Fitting a minibinder to an Rrf2 family regulator

How do you cover an oily protein surface that has charges scattered through it? Nonpolar side chains gain from being shielded from water, but a charged group pays for burial unless it finds a partner. That is the problem posed by this largely helical site on a bacterial Rrf2 family transcriptional regulator, where leucines, valines and phenylalanines lie among acidic and basic residues.

Target sequence: MKVLNKETDYAVRALISLGMKPDGWVSAKVISGEQAIPYQFLRRILQELIRSGLVESKEGAGGGVRLGKNPAEIGVAEVIEIFQGKVQISECMFRKQLCSNRANCVLRHEIMRIERMVSSEFAKVTIGKLIDDLKAVEAMKG

The starting binder has 67 residues and meets the target with three helices.

Starting sequence: SEEARELYDPDSPIPFRERIRIVVFRRVLRQLEREAAAGGARARLAFRAFREFFEDFVPAVDPRKHQ

Predicted starting complex, target first:
């Protein structure tokens, strides 16, 4: 079952960690410690993010990784696609209603509209937005 | 914010993918509620259909509701 894909969860955490440090190169070991991600698993995730252009790497002393894009431009949908392929976030929300013999054009039309609304709202979720939300949660603890 | 609490609850047994879905669905539900309040049988139909879906969805993805 692919419902519990740890790669995507850890990838989002890694991107958030990097977005909070926009001015420099960050070692994978720092990210592993901060986000409680097993180091070898994180290295594999970072390789995929580098291949996709979301993360940049630099070898040698003073090297590490950093975001390859503005976090406000990195969509969570795009991260999910890297590790899980193209996945519809709204998958069959109304399967019972659409498959019913009682389905009518009005209900079917409204369901399609709702699916478009869901897709539109999902597209607005970015790493930058998650960083802002996380900072708000941390402020509530203070 | 309720969205921040949903997404970043360190103790949540709900997978991140599903937590994102809950946040997105709640935003859509509130928009449909506003449309239904503005009137029309079609808008009320849409709101009730999606509310019914959402009320079933959250327990279905929360492992705590299966214990």
């Amino acid at each position: 079952m692919k419902v519990l894909n740890k790669e995507t969860d850890y990838a989002v955490r890694a991107l958030i960690s990097l977005g909070m440090k926009p001015d420099g190169w960050v070692s994978a070991k720092v990210i592993s410690g901060e986000q409680a991600i097993p180091y070898q698993f994180l290295r594999r995730i970072l390789q995929e993010l580098i291949r996709s252009g979301l993360v940049e790497s630099k070898e040698g002393a003073g090297g590490g990784v950093r975001l390859g894009k503005n976090p406000a431009e990195i969509g969570v949908a795009e991260v999910i696609e890297i590790f899980q392929g193209k996945v519809q976030i709204s998958e069959c929300m109304f399967r019972k209603q659409l498959c019913s013999n009682r389905a009518n054009c009005v209900l079917r039309h409204e369901i399609m509209r709702i699916e478009r609304m869901v897709s539109s709202e999902f597209a607005k979720v970015t790493i930058g937005k998650l960083i802002d939300d996380l900072k708000a949660v941390e402020a509530m603890k203070g | 914010s309720e969205e921040a609490r949903e997404l970043y609850d360190p103790d949540s047994p709900i997978p991140f993918r599903e937590r994102i879905r809950i946040v997105v669905f709640r935003r859509v539900l509130r928009q449909l509620e506003r449309e239904a309040a503005a009137g029309g049988a079609r808008a009320r139909l849409a709101f009730r259909a999606f509310r019914e879906f959402f009320e079933d969805f959250v327990p279905a993805v929360d492992p705590r509701k299966h214990q």

All structures and binding outcomes here are computed, not measured. Each variant makes one substitution in the current lead, which at first is the starting design.

Binder F25, in helix 2, rests against target V118. Does F25E hurt binding? Yes, predicted binding suffers. The glutamate touches target M1 instead, and the whole binder shifts, losing the salt bridge from its R19 to target D9 and the contact between its F50 and target F94, while picking up others. A carboxylate is probably a poor substitute for a ring beside a nonpolar valine.

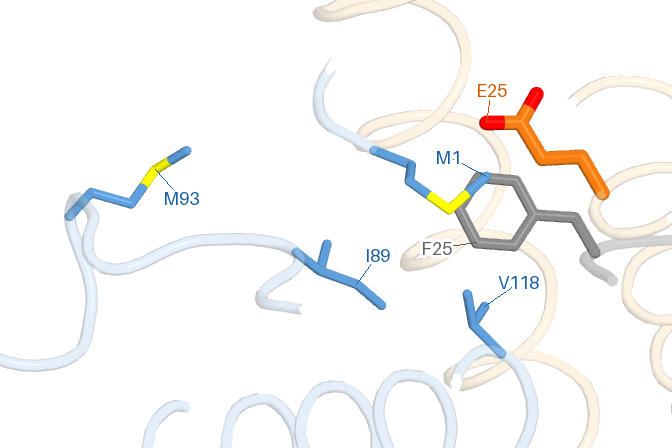
F25E near target M1, I89, M93 and V118, with the old side chain in gray, the new one in orange and target residues in blue. Only one of the repeated predictions is pictured each time, with dashes for its possible hydrogen bonds; the discussion ignores those that don't recur across predictions.

Binder F16, also in helix 2, touches target D9, V12 and V76. Suppose F16G were present: would this be a poorer binder? No, it is predicted to be about as good as before. The ring's contacts vanish, and the glycine backbone forms a hydrogen bond to target D9. That bond may compensate, or the ring may contribute less than its size suggests.

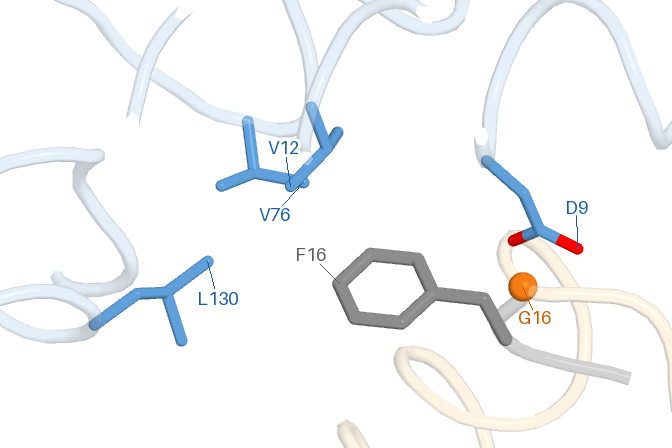
F16G with target D9, V12, V76 and L130.

Further along helix 2, binder V24 sits among target V118, E121 and F122. Does V24F weaken or strengthen the grip? It weakens the predicted grip greatly. The variant cannot be placed reliably on the target, so there are no new contacts to interpret. The likeliest explanation is that a space suited to valine cannot take a phenyl ring without pushing the helices apart.

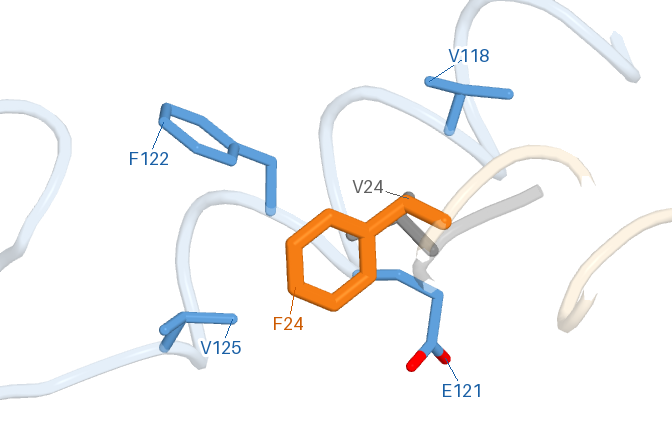
V24F with target V118, E121, F122 and V125.

Binder E35, late in helix 2, forms a salt bridge with target R113. True or false: E35D would boost affinity? False; predicted affinity stays level. Aspartate keeps the bridge despite being a carbon shorter, perhaps because the flexible arginine can adjust to meet it.

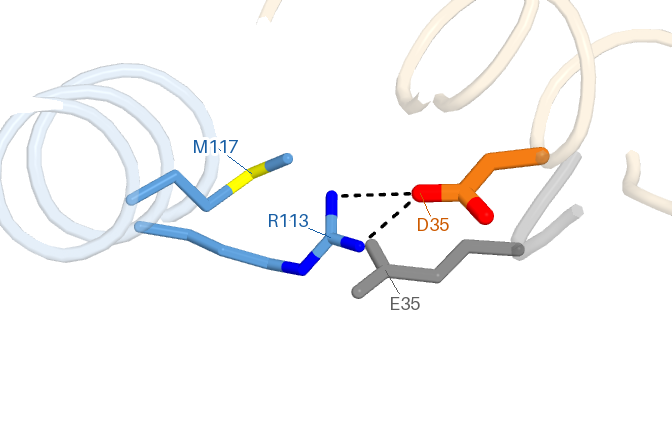
E35D with target R113 and M117.

Binder A38, in helix 2, makes no lasting contact with the target. Is A38R bad for binding? No, it is predicted to help, and this variant becomes the current lead. The arginine makes no lasting contact either. Elsewhere, binder E3 no longer sits close to the like-charged target D133, which may ease some repulsion, but the contacts offer no direct explanation for the gain.

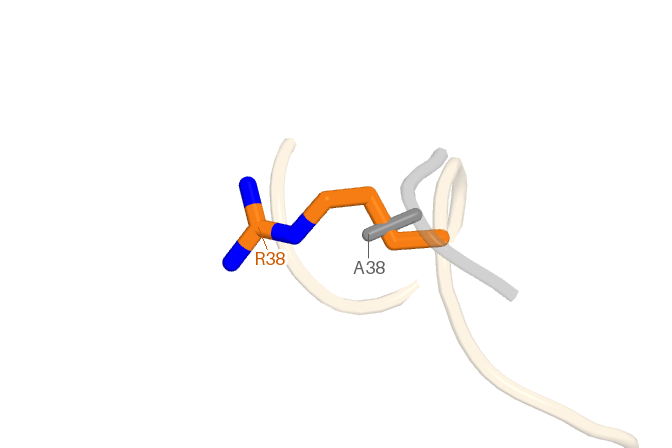
A38R, with no target residue close enough to be drawn.

Back at binder E35, with its salt bridge to target R113, suppose E35W were present. Would the lead bind more poorly? No, about as well, according to the prediction. Tryptophan gives up the bridge and lies against target E110 and R113. Binder R42 gains a contact with target L107, while binder L7 loses one with target L130. Since both an acid and a large ring are tolerated here, the bridge appears replaceable.

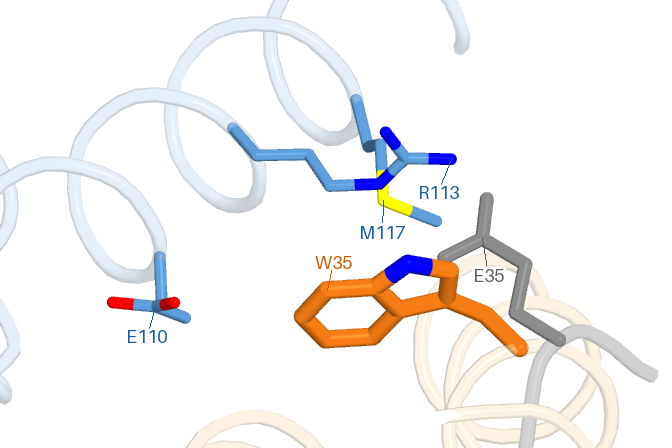
E35W with target E110, R113 and M117.

In helix 1, binder A4 touches target D133. Would A4Q loosen or tighten the hold? It loosens the modelled hold. Glutamine touches the same aspartate and adds no hydrogen bond. The contacts do not explain the loss, though a longer polar side chain may be awkward where a methyl group sufficed.

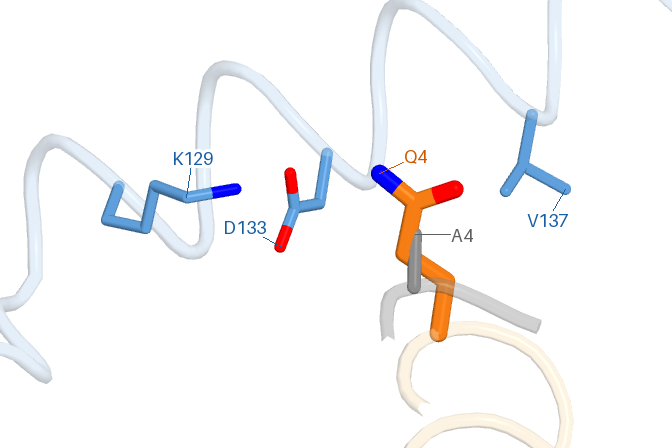
A4Q with target K129, D133 and V137.

Binder F57, in helix 3, leans on target M1. True or false: F57I would raise affinity? False; computed affinity holds steady. Isoleucine loses touch with the target, and binder F50 slips from target F94. Meanwhile, binder R42 gains a salt bridge to target E110, and binder F16 and R17 reach target R13 and D9, respectively. These changes may cancel, or a contact at the very tip of the target chain may be worth little.

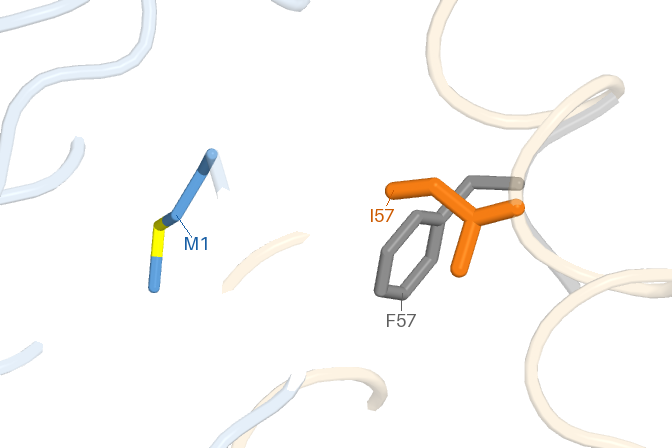
F57I with target M1.

In the current lead, binder R17 in helix 2 touches target L4 and donates a hydrogen bond to its backbone. Does R17I hurt binding? No, predicted binding improves greatly, and R17I joins A38R in the current lead. Isoleucine nestles against target L4, T8 and D9, and its backbone forms a hydrogen bond to D9. Its neighbours engage too: binder F16 adds a backbone hydrogen bond to D9 and a contact with target R13, and binder E18 now bonds to the backbone of target L4. A compact nonpolar side chain probably lets this end of the helix settle closer than a long, charged one does, satisfying polar groups along the way.

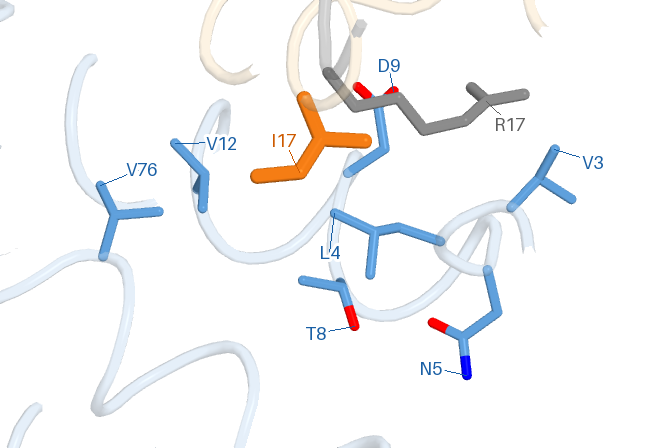
R17I with target V3, L4, N5, T8, D9, V12 and V76.

Binder A49, in helix 3, meets target F94. With A49V, would this be a poorer binder? No, it is expected to be about as good. Valine meets the same ring and finds no additional partner. Elsewhere, the salt bridge from binder D56 to target K96 is lost, and binder R27 approaches the like-charged target K129. There seems to be room for the extra bulk, but no net reward.

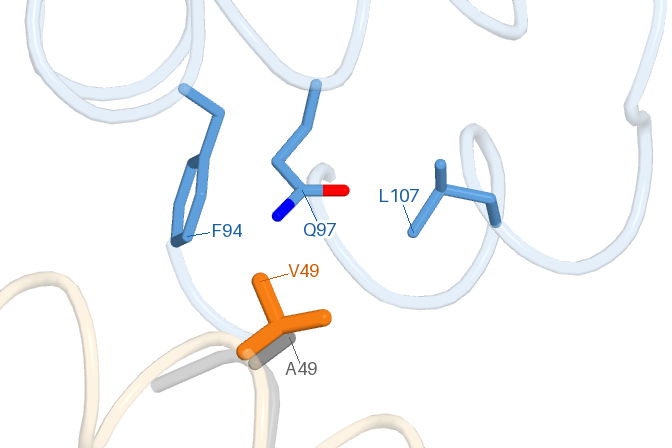
A49V with target F94, Q97 and L107.

Binder I17 now contacts target L4, T8 and D9. Does I17V weaken or strengthen the grip? Neither; the predicted grip is essentially unchanged. Valine keeps those contacts and the backbone hydrogen bond to D9, and also touches target V12, although binder E52 loses its hydrogen bond to target Q97. Both side chains are nonpolar and branch close to the backbone, which may matter more than isoleucine's extra carbon. The lead keeps I17.

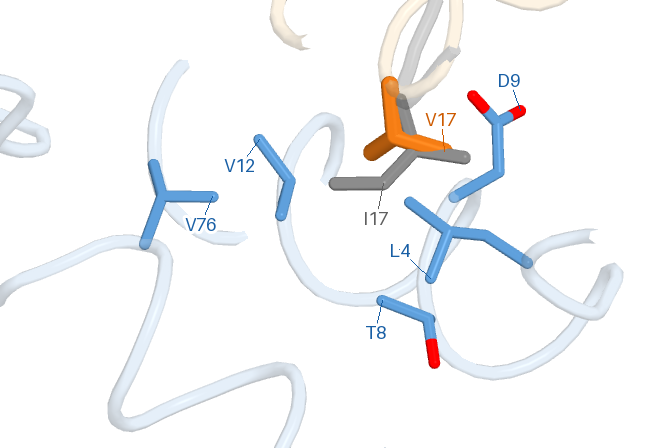
I17V with target L4, T8, D9, V12 and V76.

Binder E52, in helix 3, makes that hydrogen bond to target Q97. True or false: E52D would improve affinity? False; modelled affinity stays level. The shorter aspartate has no regular partner on the target, and the bridge from binder D56 to target K96 also goes. These polar links probably earn little because water can serve their partners about as well.

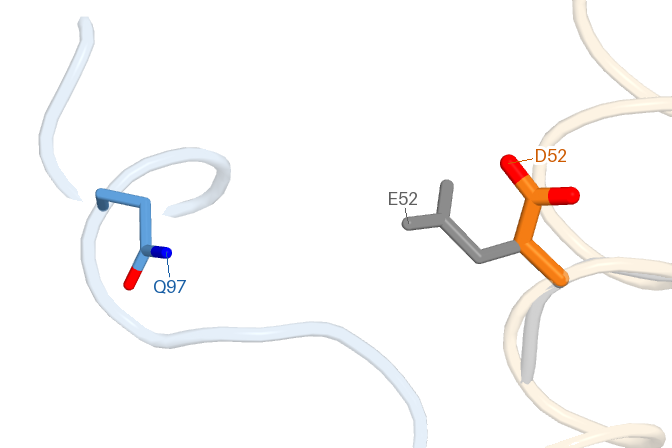
E52D with target Q97.

Binder Y8, in helix 1, lies against target D133, L134 and V137 and forms a hydrogen bond to the backbone of target L130. Does Y8Q harm binding? Yes, predicted binding drops. Glutamine still touches L134 and V137 but loses the hydrogen bond and the D133 contact, and binder F16 parts from target L130. Tyrosine likely suits this spot by combining a broad ring with a well-placed hydroxyl, though this variant cannot separate their contributions.

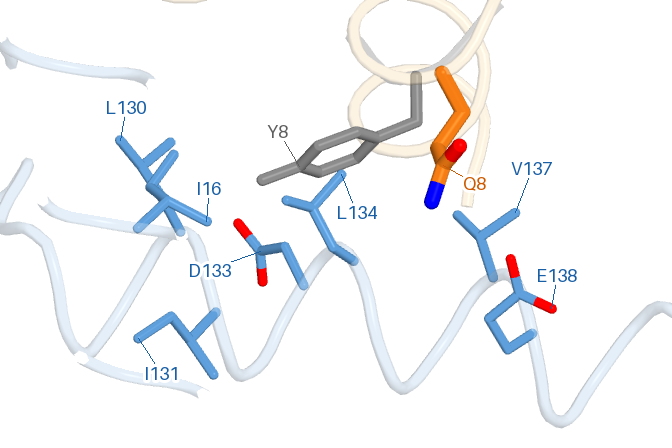
Y8Q with target I16, L130, I131, D133, L134 and V137.

Binder F50, in helix 3, is surrounded by target M93, F94, I114 and V118. Suppose F50I were present: would the result be a poorer binder? Yes, a far poorer one by prediction. Isoleucine reaches only F94 and I114. Binder I20 trades target V76 for V125, and binder F53 meets target Q97 as the polar links from binder E52 and D56 disappear. Being nonpolar is apparently not enough here, since the ring spans a hydrophobic hollow that isoleucine seems unable to fill.

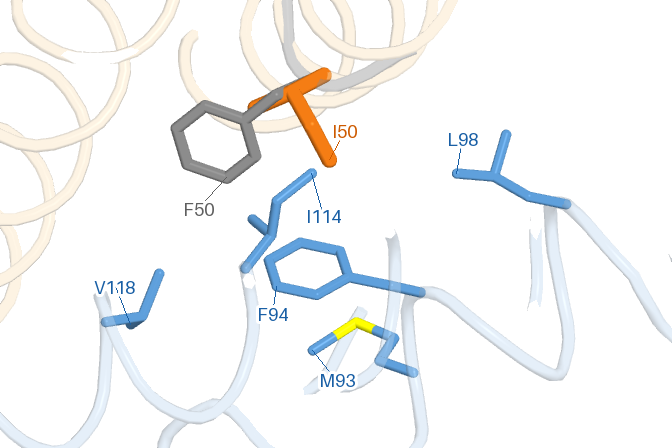
F50I with target M93, F94, L98, I114 and V118.

Returning to binder F25, which rests against target V118, does F25Y loosen or tighten the hold? Neither; the computed hold is much the same. Tyrosine keeps the V118 contact, its hydroxyl finds no target partner, and binder R27 moves near target K129. Taken with F25E, this suggests that the position accepts a polar tip as long as a nonpolar body remains to cover the valine.

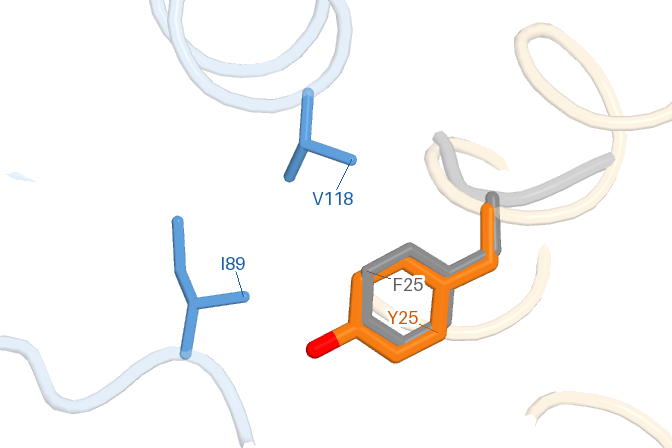
F25Y with target I89 and V118.

Binder L45, in helix 3, touches target L107. True or false: L45M would boost affinity? False; predicted affinity is about the same. Methionine extends to target V106 and E110 as well as L107, but binder R42 loses its salt bridge to E110. The wider contact and the lost bridge may offset each other.

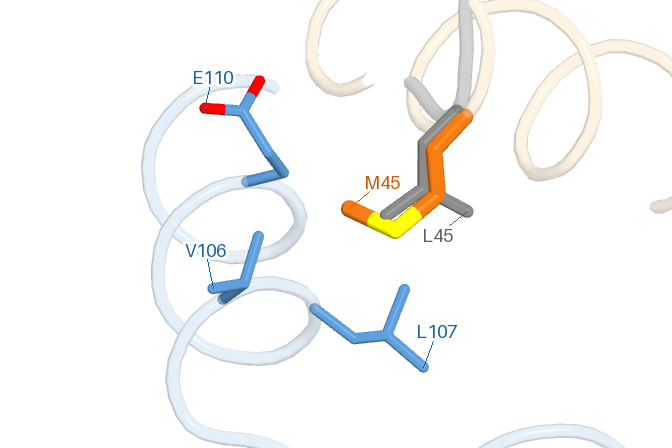
L45M with target V106, L107 and E110.

Binder V28, in helix 2, fits against target M117, V118 and E121. Does V28R hurt binding? Yes, predicted binding suffers badly. Arginine keeps the M117 and V118 contacts and forms a salt bridge to E121. However, binder R27 no longer lies snugly against E121 and approaches target K129, binder I20 leaves target V76, and binder R21 loses its hydrogen bond to the backbone of target K2. A long, charged side chain probably unseats the helix here, at a cost the new bridge cannot repay.

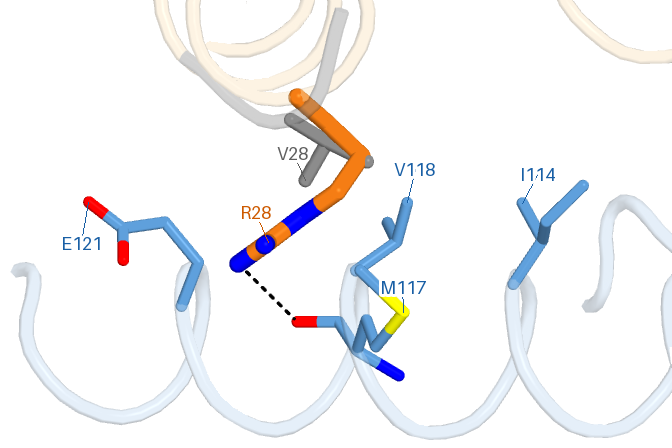
V28R with target I114, M117, V118 and E121.

The best design overall is A38R+R17I, which is predicted to bind far better than the starting design and has a confidently modelled interface.

Final sequence: SEEARELYDPDSPIPFIERIRIVVFRRVLRQLEREAARGGARARLAFRAFREFFEDFVPAVDPRKHQ

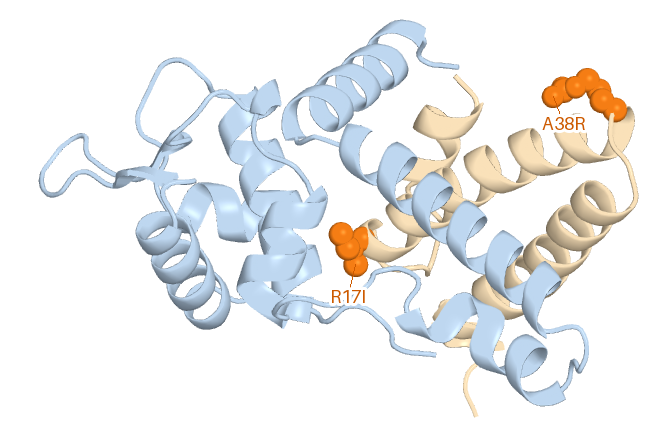
The final complex, with the target in pale blue, the binder in pale orange and the side chains that differ from the start as orange spheres.

For this target, the predictions favor nonpolar side chains matched in size to their surroundings. Along binder helix 2, that means isoleucine or valine at 17, against target L4, T8 and D9, and small valines at 24 and 28, against the target helix running from M117 to F122. Rings are favored at three binder positions: phenylalanine at 50 among target M93, F94, I114 and V118, phenylalanine or tyrosine at 25, and tyrosine at 8 beside target L130 and L134. Alanine is preferred to glutamine at binder position 4, and arginine to alanine at 38, for reasons the contacts leave open.

Binder positions 16, 35, 45, 49, 52 and 57 tolerate the substitutions tried, and individual salt bridges are a poor guide to predicted strength. The changes to avoid are added bulk at binder position 24, loss of the ring at 8 or 50, and a charge in place of the nonpolar side chain at 25 or 28, even when an opposite charge lies within reach.